Scientist: The target is an RNA polymerase sigma factor 70 region 4 type 2 domain-containing protein from Actinomadura.

Target sequence: MGKHTGSLAPGLPGERARPAVVARAFQTLPSAHREILTETVFRDRSVNEAAATLGVPVDVVKVRVYHALRALNTALSAPHPMM

Starting nanobody, numbered sequentially: QVQLVETGGGLVQPGGSLRLSCTASGFSLSGKAMNWVRQAPGKGLEWLSGIIGSDNATYYADSVKGRFTISRDNAKNTLYLQMNSLQPDDTAVYFCAKLTLWYSSSTGGLGLSSYWGQGTQVTVSS

A model of the two together, with the target as the first chain:
């Protein structure tokens, strides 16, 4: 089983398994899904802040986040090469 | 030092309930996106729920929607997952996680990283 140390920087000793799996899954997503997840989940912007930035209604942001998270979850479930 | 510690797991009968807690230290949960993720025996990771931003927008995976509720208490710097109507398929190690961005000078671009707790075991068995 992989190691995990809670380090912020990828590639440091003990930064394995779970962080790497999430990063790889994220990179497989279409650019639109990566964009909305980056602005909300990874940069901690509120749905309201993201809506203002993108010039769309809050409900549109909520729907985009929902679909992006579903896509991420599907990518997390996919088999990945060992090593 | 950033640390996340999950508690509240245990053995429960089908149909039962549990509340998981995740206490953060080294940063404030307030306004941050926080997530619950689980890993069942021999399976990959499954994202379950997230709470986003200062407006506390919540999201759920289809497999848990209606049964699980994410919340947080900023005064206690603690994230919660209330799990109701538990079934054997919910058996897993449950993690709270903070997903984050960092800039990598070695790749010249943005990278992703995350903080994870040690996990708490939930076993649903009759």
């Amino acid at each position: 089983m992989g190691k995990h140390t809670g380090s912020l920087a990828p590639g440091l000793p003990g930064e394995r398994a779970r962080p790497a799996v999430v990063a790889r899954a994220f990179q497989t997503l279409p650019s639109a899904h990566r964009e909305i997840l980056t602005e909300t989940v990874f940069r901690d912007r509120s749905v309201n802040e993201a809506a203002a930035t993108l010039g769309v209604p809050v409900d549109v942001v909520k729907v985009r986040v929902y679909h992006a998270l579903r896509a991420l979850n599907t990518a997390l479930s996919a088999p990945h090469p060992m090593m | 030092q950033v640390q996340l510690v999950e508690t509240g797991g245990g053995l429960v009968q089908p149909g039962g309930s549990l509340r998981l807690s995740c206490t953060a230290s080294g940063f404030s949960l307030s306004g941050k996106a926080m997530n619950w993720v689980r890993q069942a025996p021999g399976k990959g990771l499954e994202w379950l729920s997230g709470i986003i931003g200062s407006d506390n927008a919540t999201y759920y995976a289809d497999s848990v929607k209606g049964r699980f509720t994410i919340s947080r208490d900023n005064a206690k710097n603690t994230l919660y997952l209330q799990m109701n109507s538990l079934q054997p398929d919910d058996t897993a190690v449950y993690f709270c996680a903070k997903l984050t961005l960092w800039y990598s000078s070695s790749t010249g671009g943005l990278g992703l990283s995350s903080y994870w707790g040690q996990g708490t075991q939930v076993t649903v068995s009759s």

All structures and binding effects here are computed, not measured. What does L99->I, in the nanobody's CDR3, do?

Colleague: It is predicted to diminish binding. L99 rests against target V22, V41 and F42, whereas isoleucine misses V41. Branching nearer the backbone may fit this hydrophobic patch less well. The starting design remains our reference, the best so far.

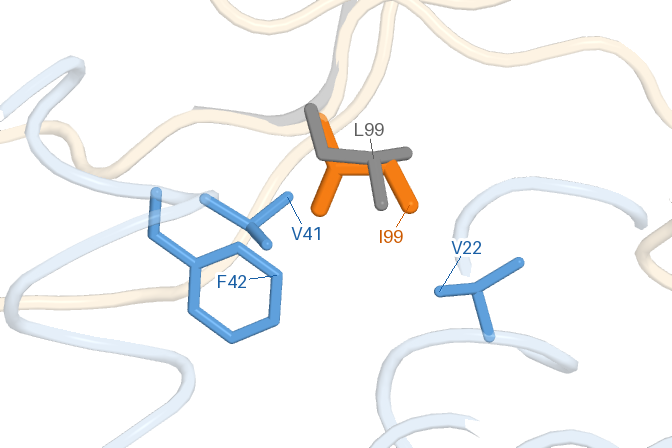
L99->I beside target V22, V41 and F42, with the old side chain gray, the new one orange and target residues blue. The close-ups each come from a single predicted structure, whose polar contacts are dashed; the text goes by what most predictions agree on, which may be fewer bonds.

Scientist: And D55->L, in CDR2?

Colleague: Predicted binding hardly changes. Aspartate grazes target S46, V47 and N48, and leucine only N48. Elsewhere, binder T100 gains a hydrogen bond to the target's F42 backbone, while L99 loses target V41. The reference stays.

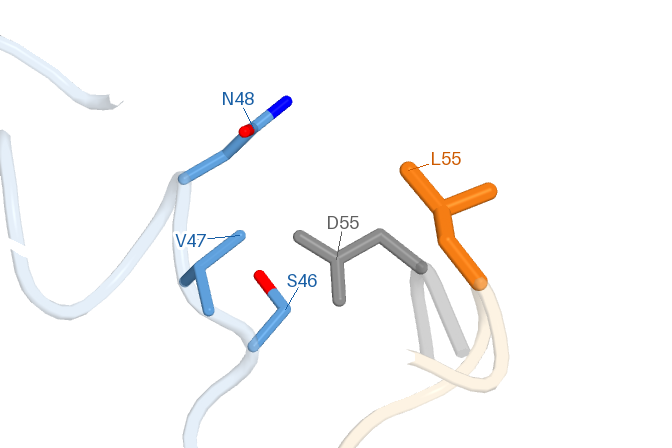
D55->L near target S46, V47 and N48.

Scientist: What about Y59->R, also in CDR2?

Colleague: That mutant comes out far behind in the prediction. Tyrosine lies against target V65, Y66 and L69, a largely nonpolar surface that probably suits a ring better than a charge. The arginine's placement is too uncertain to describe.

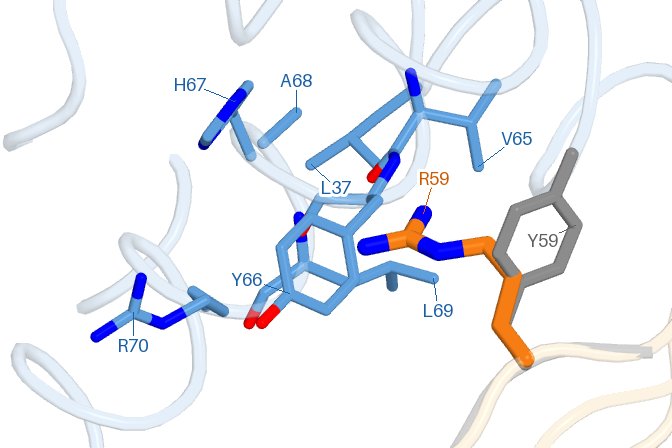
Y59->R laid onto the reference pose, with target residues including V65, Y66, L69 and R70.

Scientist: How does S113->R in CDR3 fare?

Colleague: It is predicted to boost binding and becomes the reference. Neither serine nor arginine touches the target consistently, so the contacts don't explain the gain.

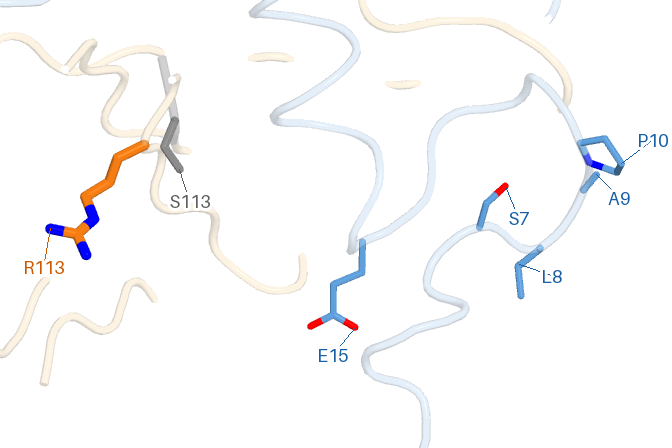
S113->R with target S7, L8, A9, P10 and E15.

Scientist: Suppose we add L112->Y and S114->I, on either side of it.

Colleague: The result is a much poorer predicted binder. In the reference, L112 meets target A23 and S114 skims target P19. Neither replacement can be placed reliably. Crowding is plausible, but either mutation could be responsible.

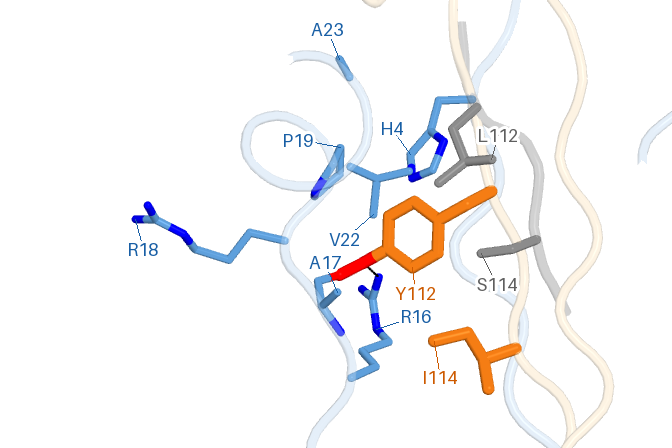
L112->Y and S114->I with target residues including P19, V22 and A23.

Scientist: What does L101->I do in that same loop?

Colleague: It comes out level in the prediction, so L101 stays. Both side chains contact target F42, and isoleucine adds T38 with no evident benefit. Either hydrophobic shape seems acceptable.

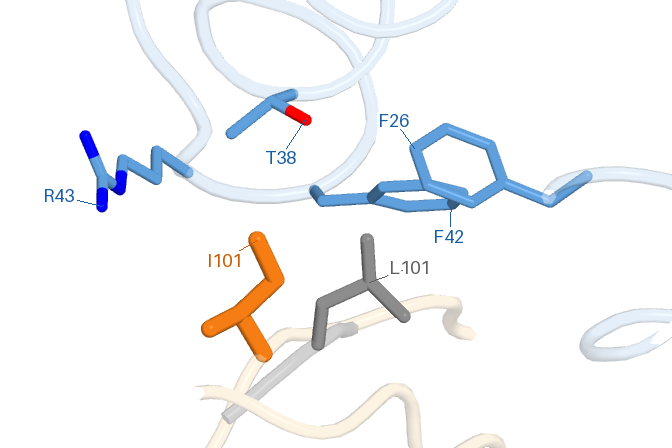
L101->I beside target F26, T38, F42 and R43.

Scientist: Back in CDR2, what about Y59->M?

Colleague: It is predicted to diminish binding sharply. Methionine keeps target V65 and L69 but loses Y66. Taken with the arginine mutant, this suggests that the site needs a broad aromatic face, beyond simple hydrophobicity.

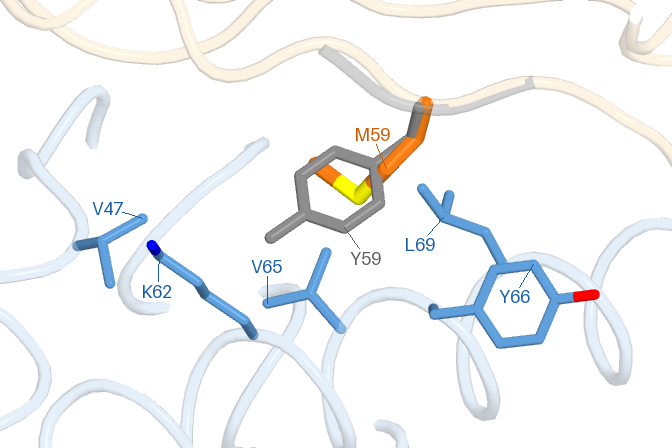
Y59->M beside target V47, K62, V65, Y66 and L69.

Scientist: And L110->V with S114->H, both in CDR3?

Colleague: Together they fall far behind in the prediction. Position 110 has no lasting target contact either way. Histidine presses against target P19 and V22, where serine only brushed P19. That added contact doesn't explain the loss, and the two effects can't be separated.

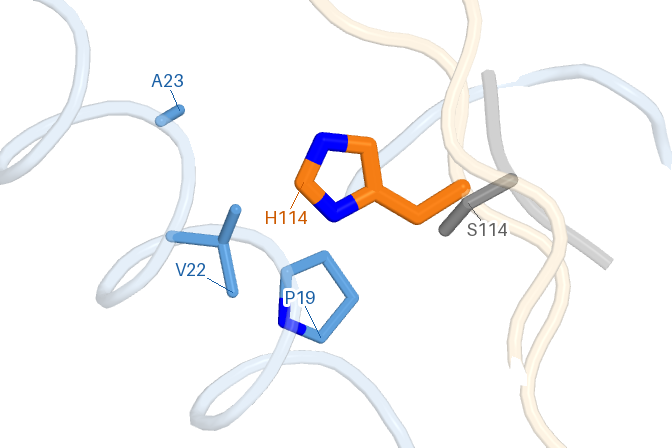
S114->H beside target P19, V22 and A23.

Scientist: What happens with S54->Q in CDR2 and K98->D in CDR3?

Colleague: They make a far poorer predicted binder. S54 only grazes target S46, but K98 forms a salt bridge with target D44. Neither new residue has a dependable modelled position, though I suspect repulsion between the two aspartates.

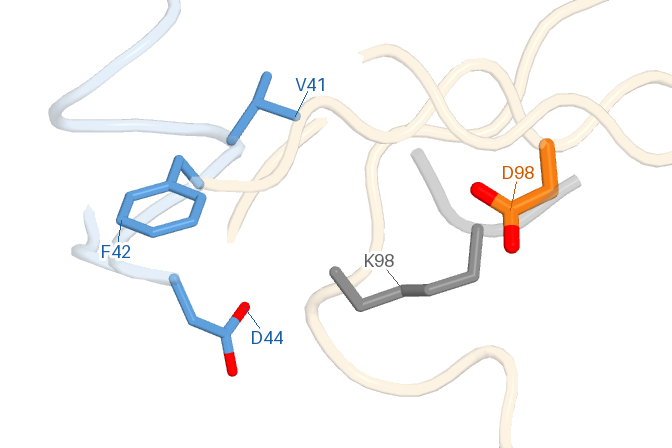
K98->D with target V41, F42 and D44.

Scientist: How about L99->F with L112->P, in CDR3?

Colleague: This mutant comes out ahead in the prediction and becomes the reference, with R113 retained. Phenylalanine keeps leucine's contacts with target V22, V41 and F42. Proline reaches target A23, F26 and F42, where L112 in the previous reference met only A23. The aromatic ring may fill its patch better, and proline may stiffen the loop against the target's phenylalanines, but neither can be credited alone.

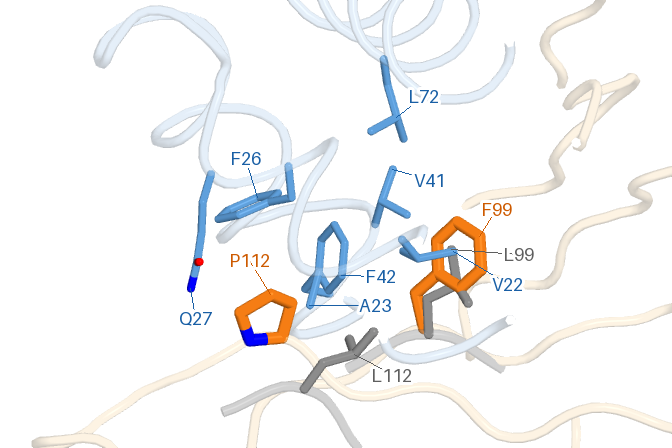
L99->F and L112->P with target residues including V22, A23, F26, V41 and F42.

Scientist: From there, what do A33->L in CDR1 and D55->G in CDR2 do?

Colleague: They are predicted to diminish binding greatly. Leucine keeps alanine's contact with target V41 but loses its backbone hydrogen bond to target D44. Glycine gives up light contacts with target S46, V47 and N48, and binder D62 loses its hydrogen bond to target Y66. Those missing bonds may matter, whichever mutation is responsible.

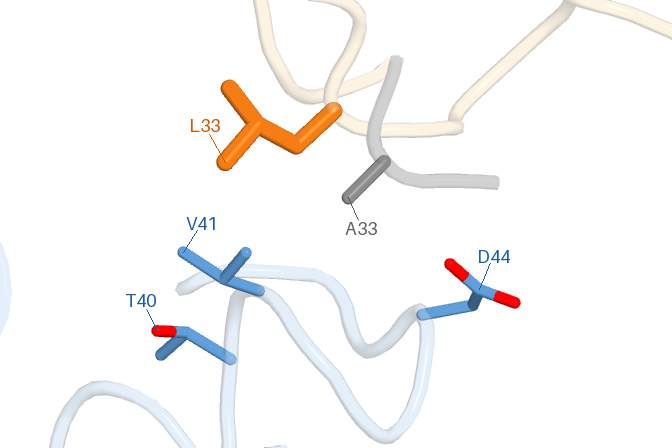
A33->L beside target T40, V41 and D44.

Scientist: And the CDR3 pair K98->E and S114->K?

Colleague: That is a much poorer predicted binder. The salt bridge gives way to a negative charge beside target D44, and position 114 loses its faint contact with target P19 and V22. The pose shifts, taking L101 off target R43 and P112 off target F26 and F42. Repulsion would fit both acidic replacements of K98, though neither comes alone.

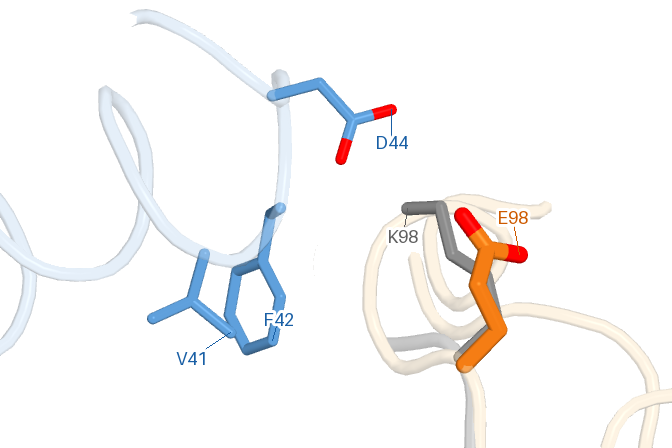
K98->E with target V41, F42 and D44.

Scientist: What about F99->Y with Y103->L, also in CDR3?

Colleague: The prediction puts them far behind. Tyrosine keeps target V22, V41 and F42 and adds L72, while binder W116 loses target P19. Position 103 makes no stable target contact before or after. Burying a hydroxyl at 99 could be costly, or Y103 could be supporting the loop.

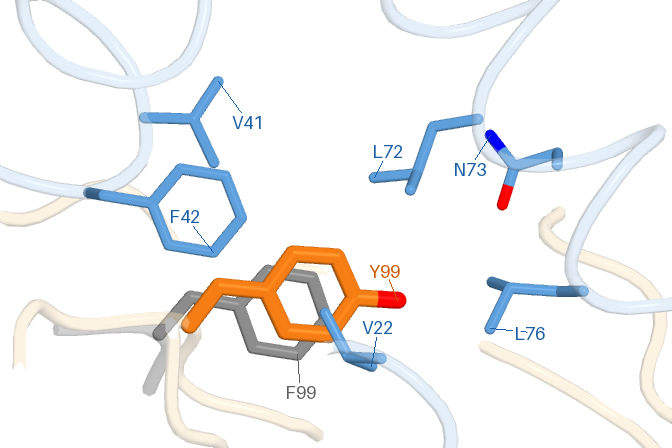
F99->Y with target residues including V22, V41, F42 and L72.

Scientist: How does I52->Y in CDR2 compare?

Colleague: Predicted binding is about the same, so I52 stays. Tyrosine holds target V41 and trades T40 for L69, while binder A33 gains contact with target D44. These changes may offset each other.

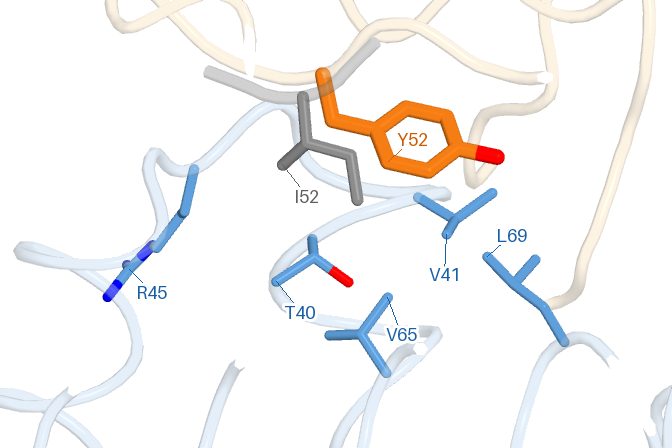
I52->Y beside target T40, V41, R45, V65 and L69.

Scientist: And G53->D with Y59->F, in that loop?

Colleague: They tie with the reference in the prediction and aren't kept. Glycine skims target D44, R45 and S46, whereas aspartate settles against S46 and hydrogen-bonds to the V47 backbone. Phenylalanine retains target V65, Y66 and L69 and adds K62. Binder A57 gains target V47, while I52 loses target T40. The hydroxyl of Y59 appears dispensable, at least in this pairing.

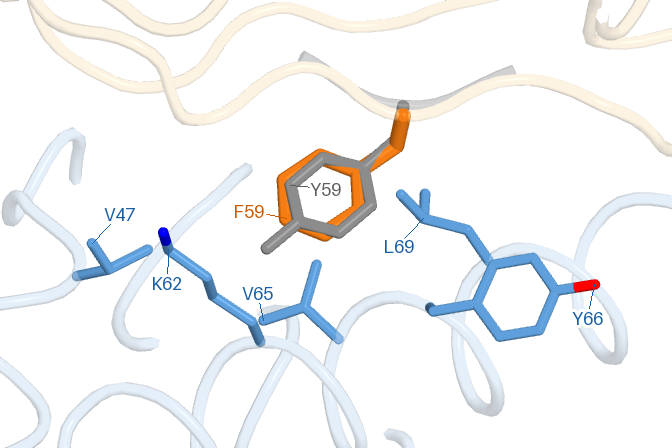
Y59->F beside target V47, K62, V65, Y66 and L69.

Scientist: What of A33->F in CDR1 together with Y59->W?

Colleague: Predicted binding is essentially unchanged, and the reference stands. F33 keeps target V41 and the backbone bond to D44, adding F42 and L69. W59 keeps tyrosine's partners, adds target V41 and V47, and hydrogen-bonds to the K62 backbone. Binder I52 swaps target T40 for D44 and R45. An aromatic at 59 again seems tolerated, but more contact brings no net gain.

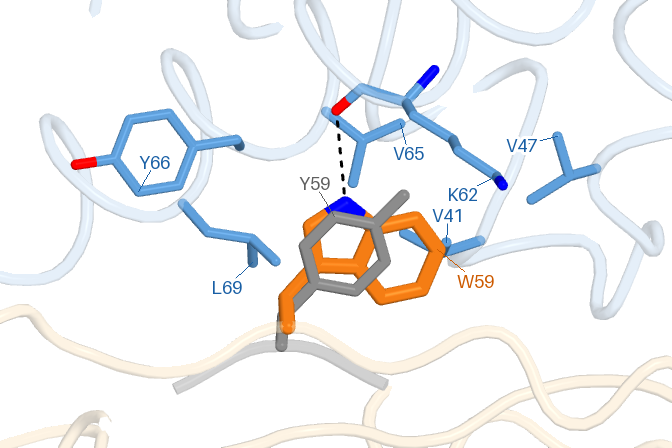
Y59->W beside target V41, V47, K62, V65, Y66 and L69.

Scientist: What does S54->Q do by itself?

Colleague: It leaves predicted binding about where it was and isn't carried forward. Glutamine, like serine, just brushes target S46. That points to K98->D as the likely problem in the earlier pair, although the reference has since changed.

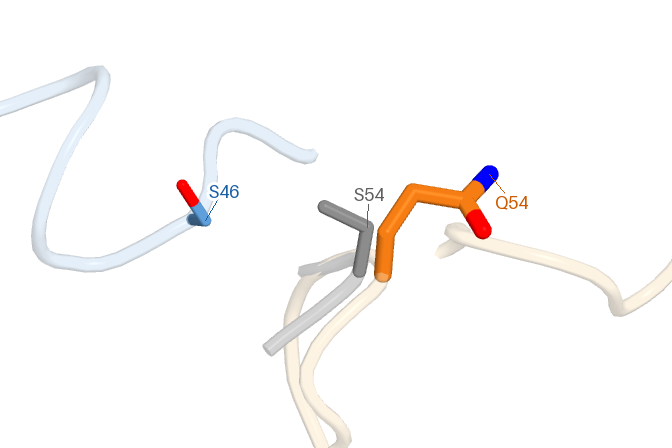
S54->Q near target S46.

Scientist: And L29->I, in CDR1?

Colleague: It is an equivalent predicted binder, so L29 remains. Neither residue engages the target steadily, which fits a neutral swap.

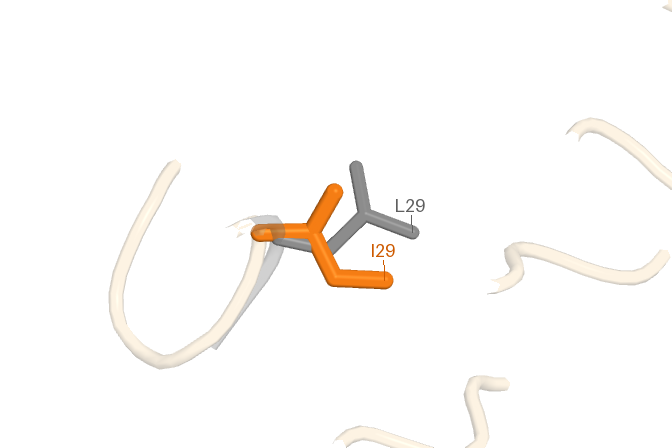
L29->I, with no target residue close enough to draw.

Scientist: How about A33->H, in the same loop?

Colleague: It comes out far behind in the prediction. Histidine keeps target V41 and the backbone bond to D44, adds packing against T40, D44 and R45, and hydrogen-bonds to the T40 and R45 backbones. Binder D55 gains a hydrogen bond to target N48, while I52 loses target T40. The contacts don't readily explain the drop. Since phenylalanine is tolerated alongside W59, burying a polar ring may matter more than size.

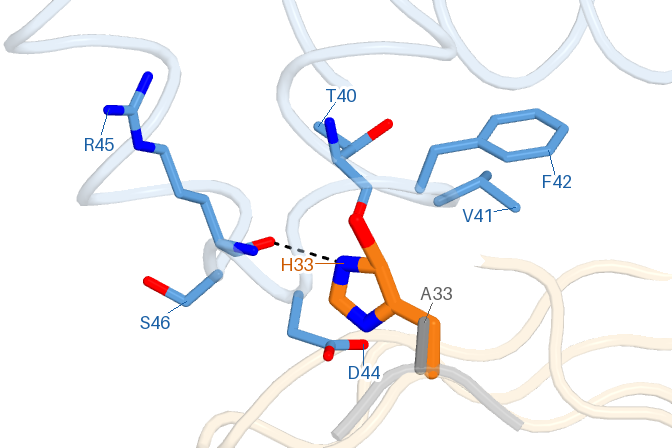
A33->H beside target T40, V41, F42, D44, R45 and S46.

Scientist: Which design is best overall?

Colleague: The one carrying L99->F, L112->P and S113->R. It is a far better predicted binder than the start, with a confidently modelled interface.

Its sequence is: QVQLVETGGGLVQPGGSLRLSCTASGFSLSGKAMNWVRQAPGKGLEWLSGIIGSDNATYYADSVKGRFTISRDNAKNTLYLQMNSLQPDDTAVYFCAKFTLWYSSSTGGLGPRSYWGQGTQVTVSS

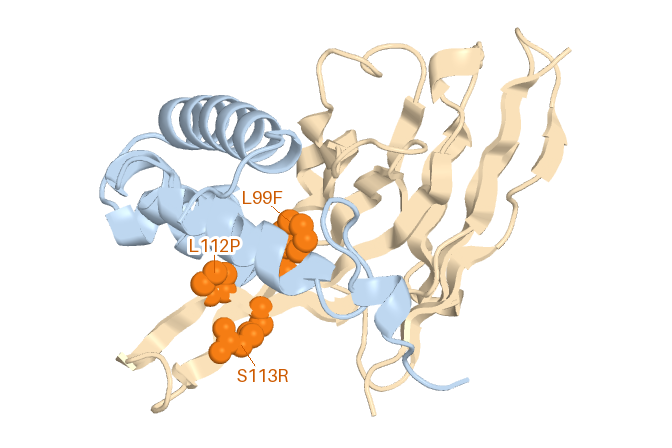
The final complex, with the target pale blue, the binder pale orange and side chains that differ from the start as orange spheres.

Scientist: So what does this target want from a binder?

Colleague: The predictions favor nonpolar cover for target V22, A23, F26, V41 and F42, supplied by F99, L101 and P112. They favor an aromatic at binder position 59 against target V65, Y66 and L69. Target D44 is best met by a positive K98 and a backbone hydrogen bond from position 33, where alanine suffices. Arginine is preferred to serine at 113, for unclear reasons.

The framework also takes part in the model, though no mutant probes it: L45, F95 and W116 gather around target R18, W47 meets target L69 and N73, and D62 pairs with target R70.

The predictions argue against arginine or methionine at 59, isoleucine at 99 and histidine at 33. Paired mutations also cast doubt on acids at 98, leucine at 33, tyrosine at 99 or 112, and larger residues at 114. They favor preserving the hydrophobic fit and the charge pairing over simply adding contacts.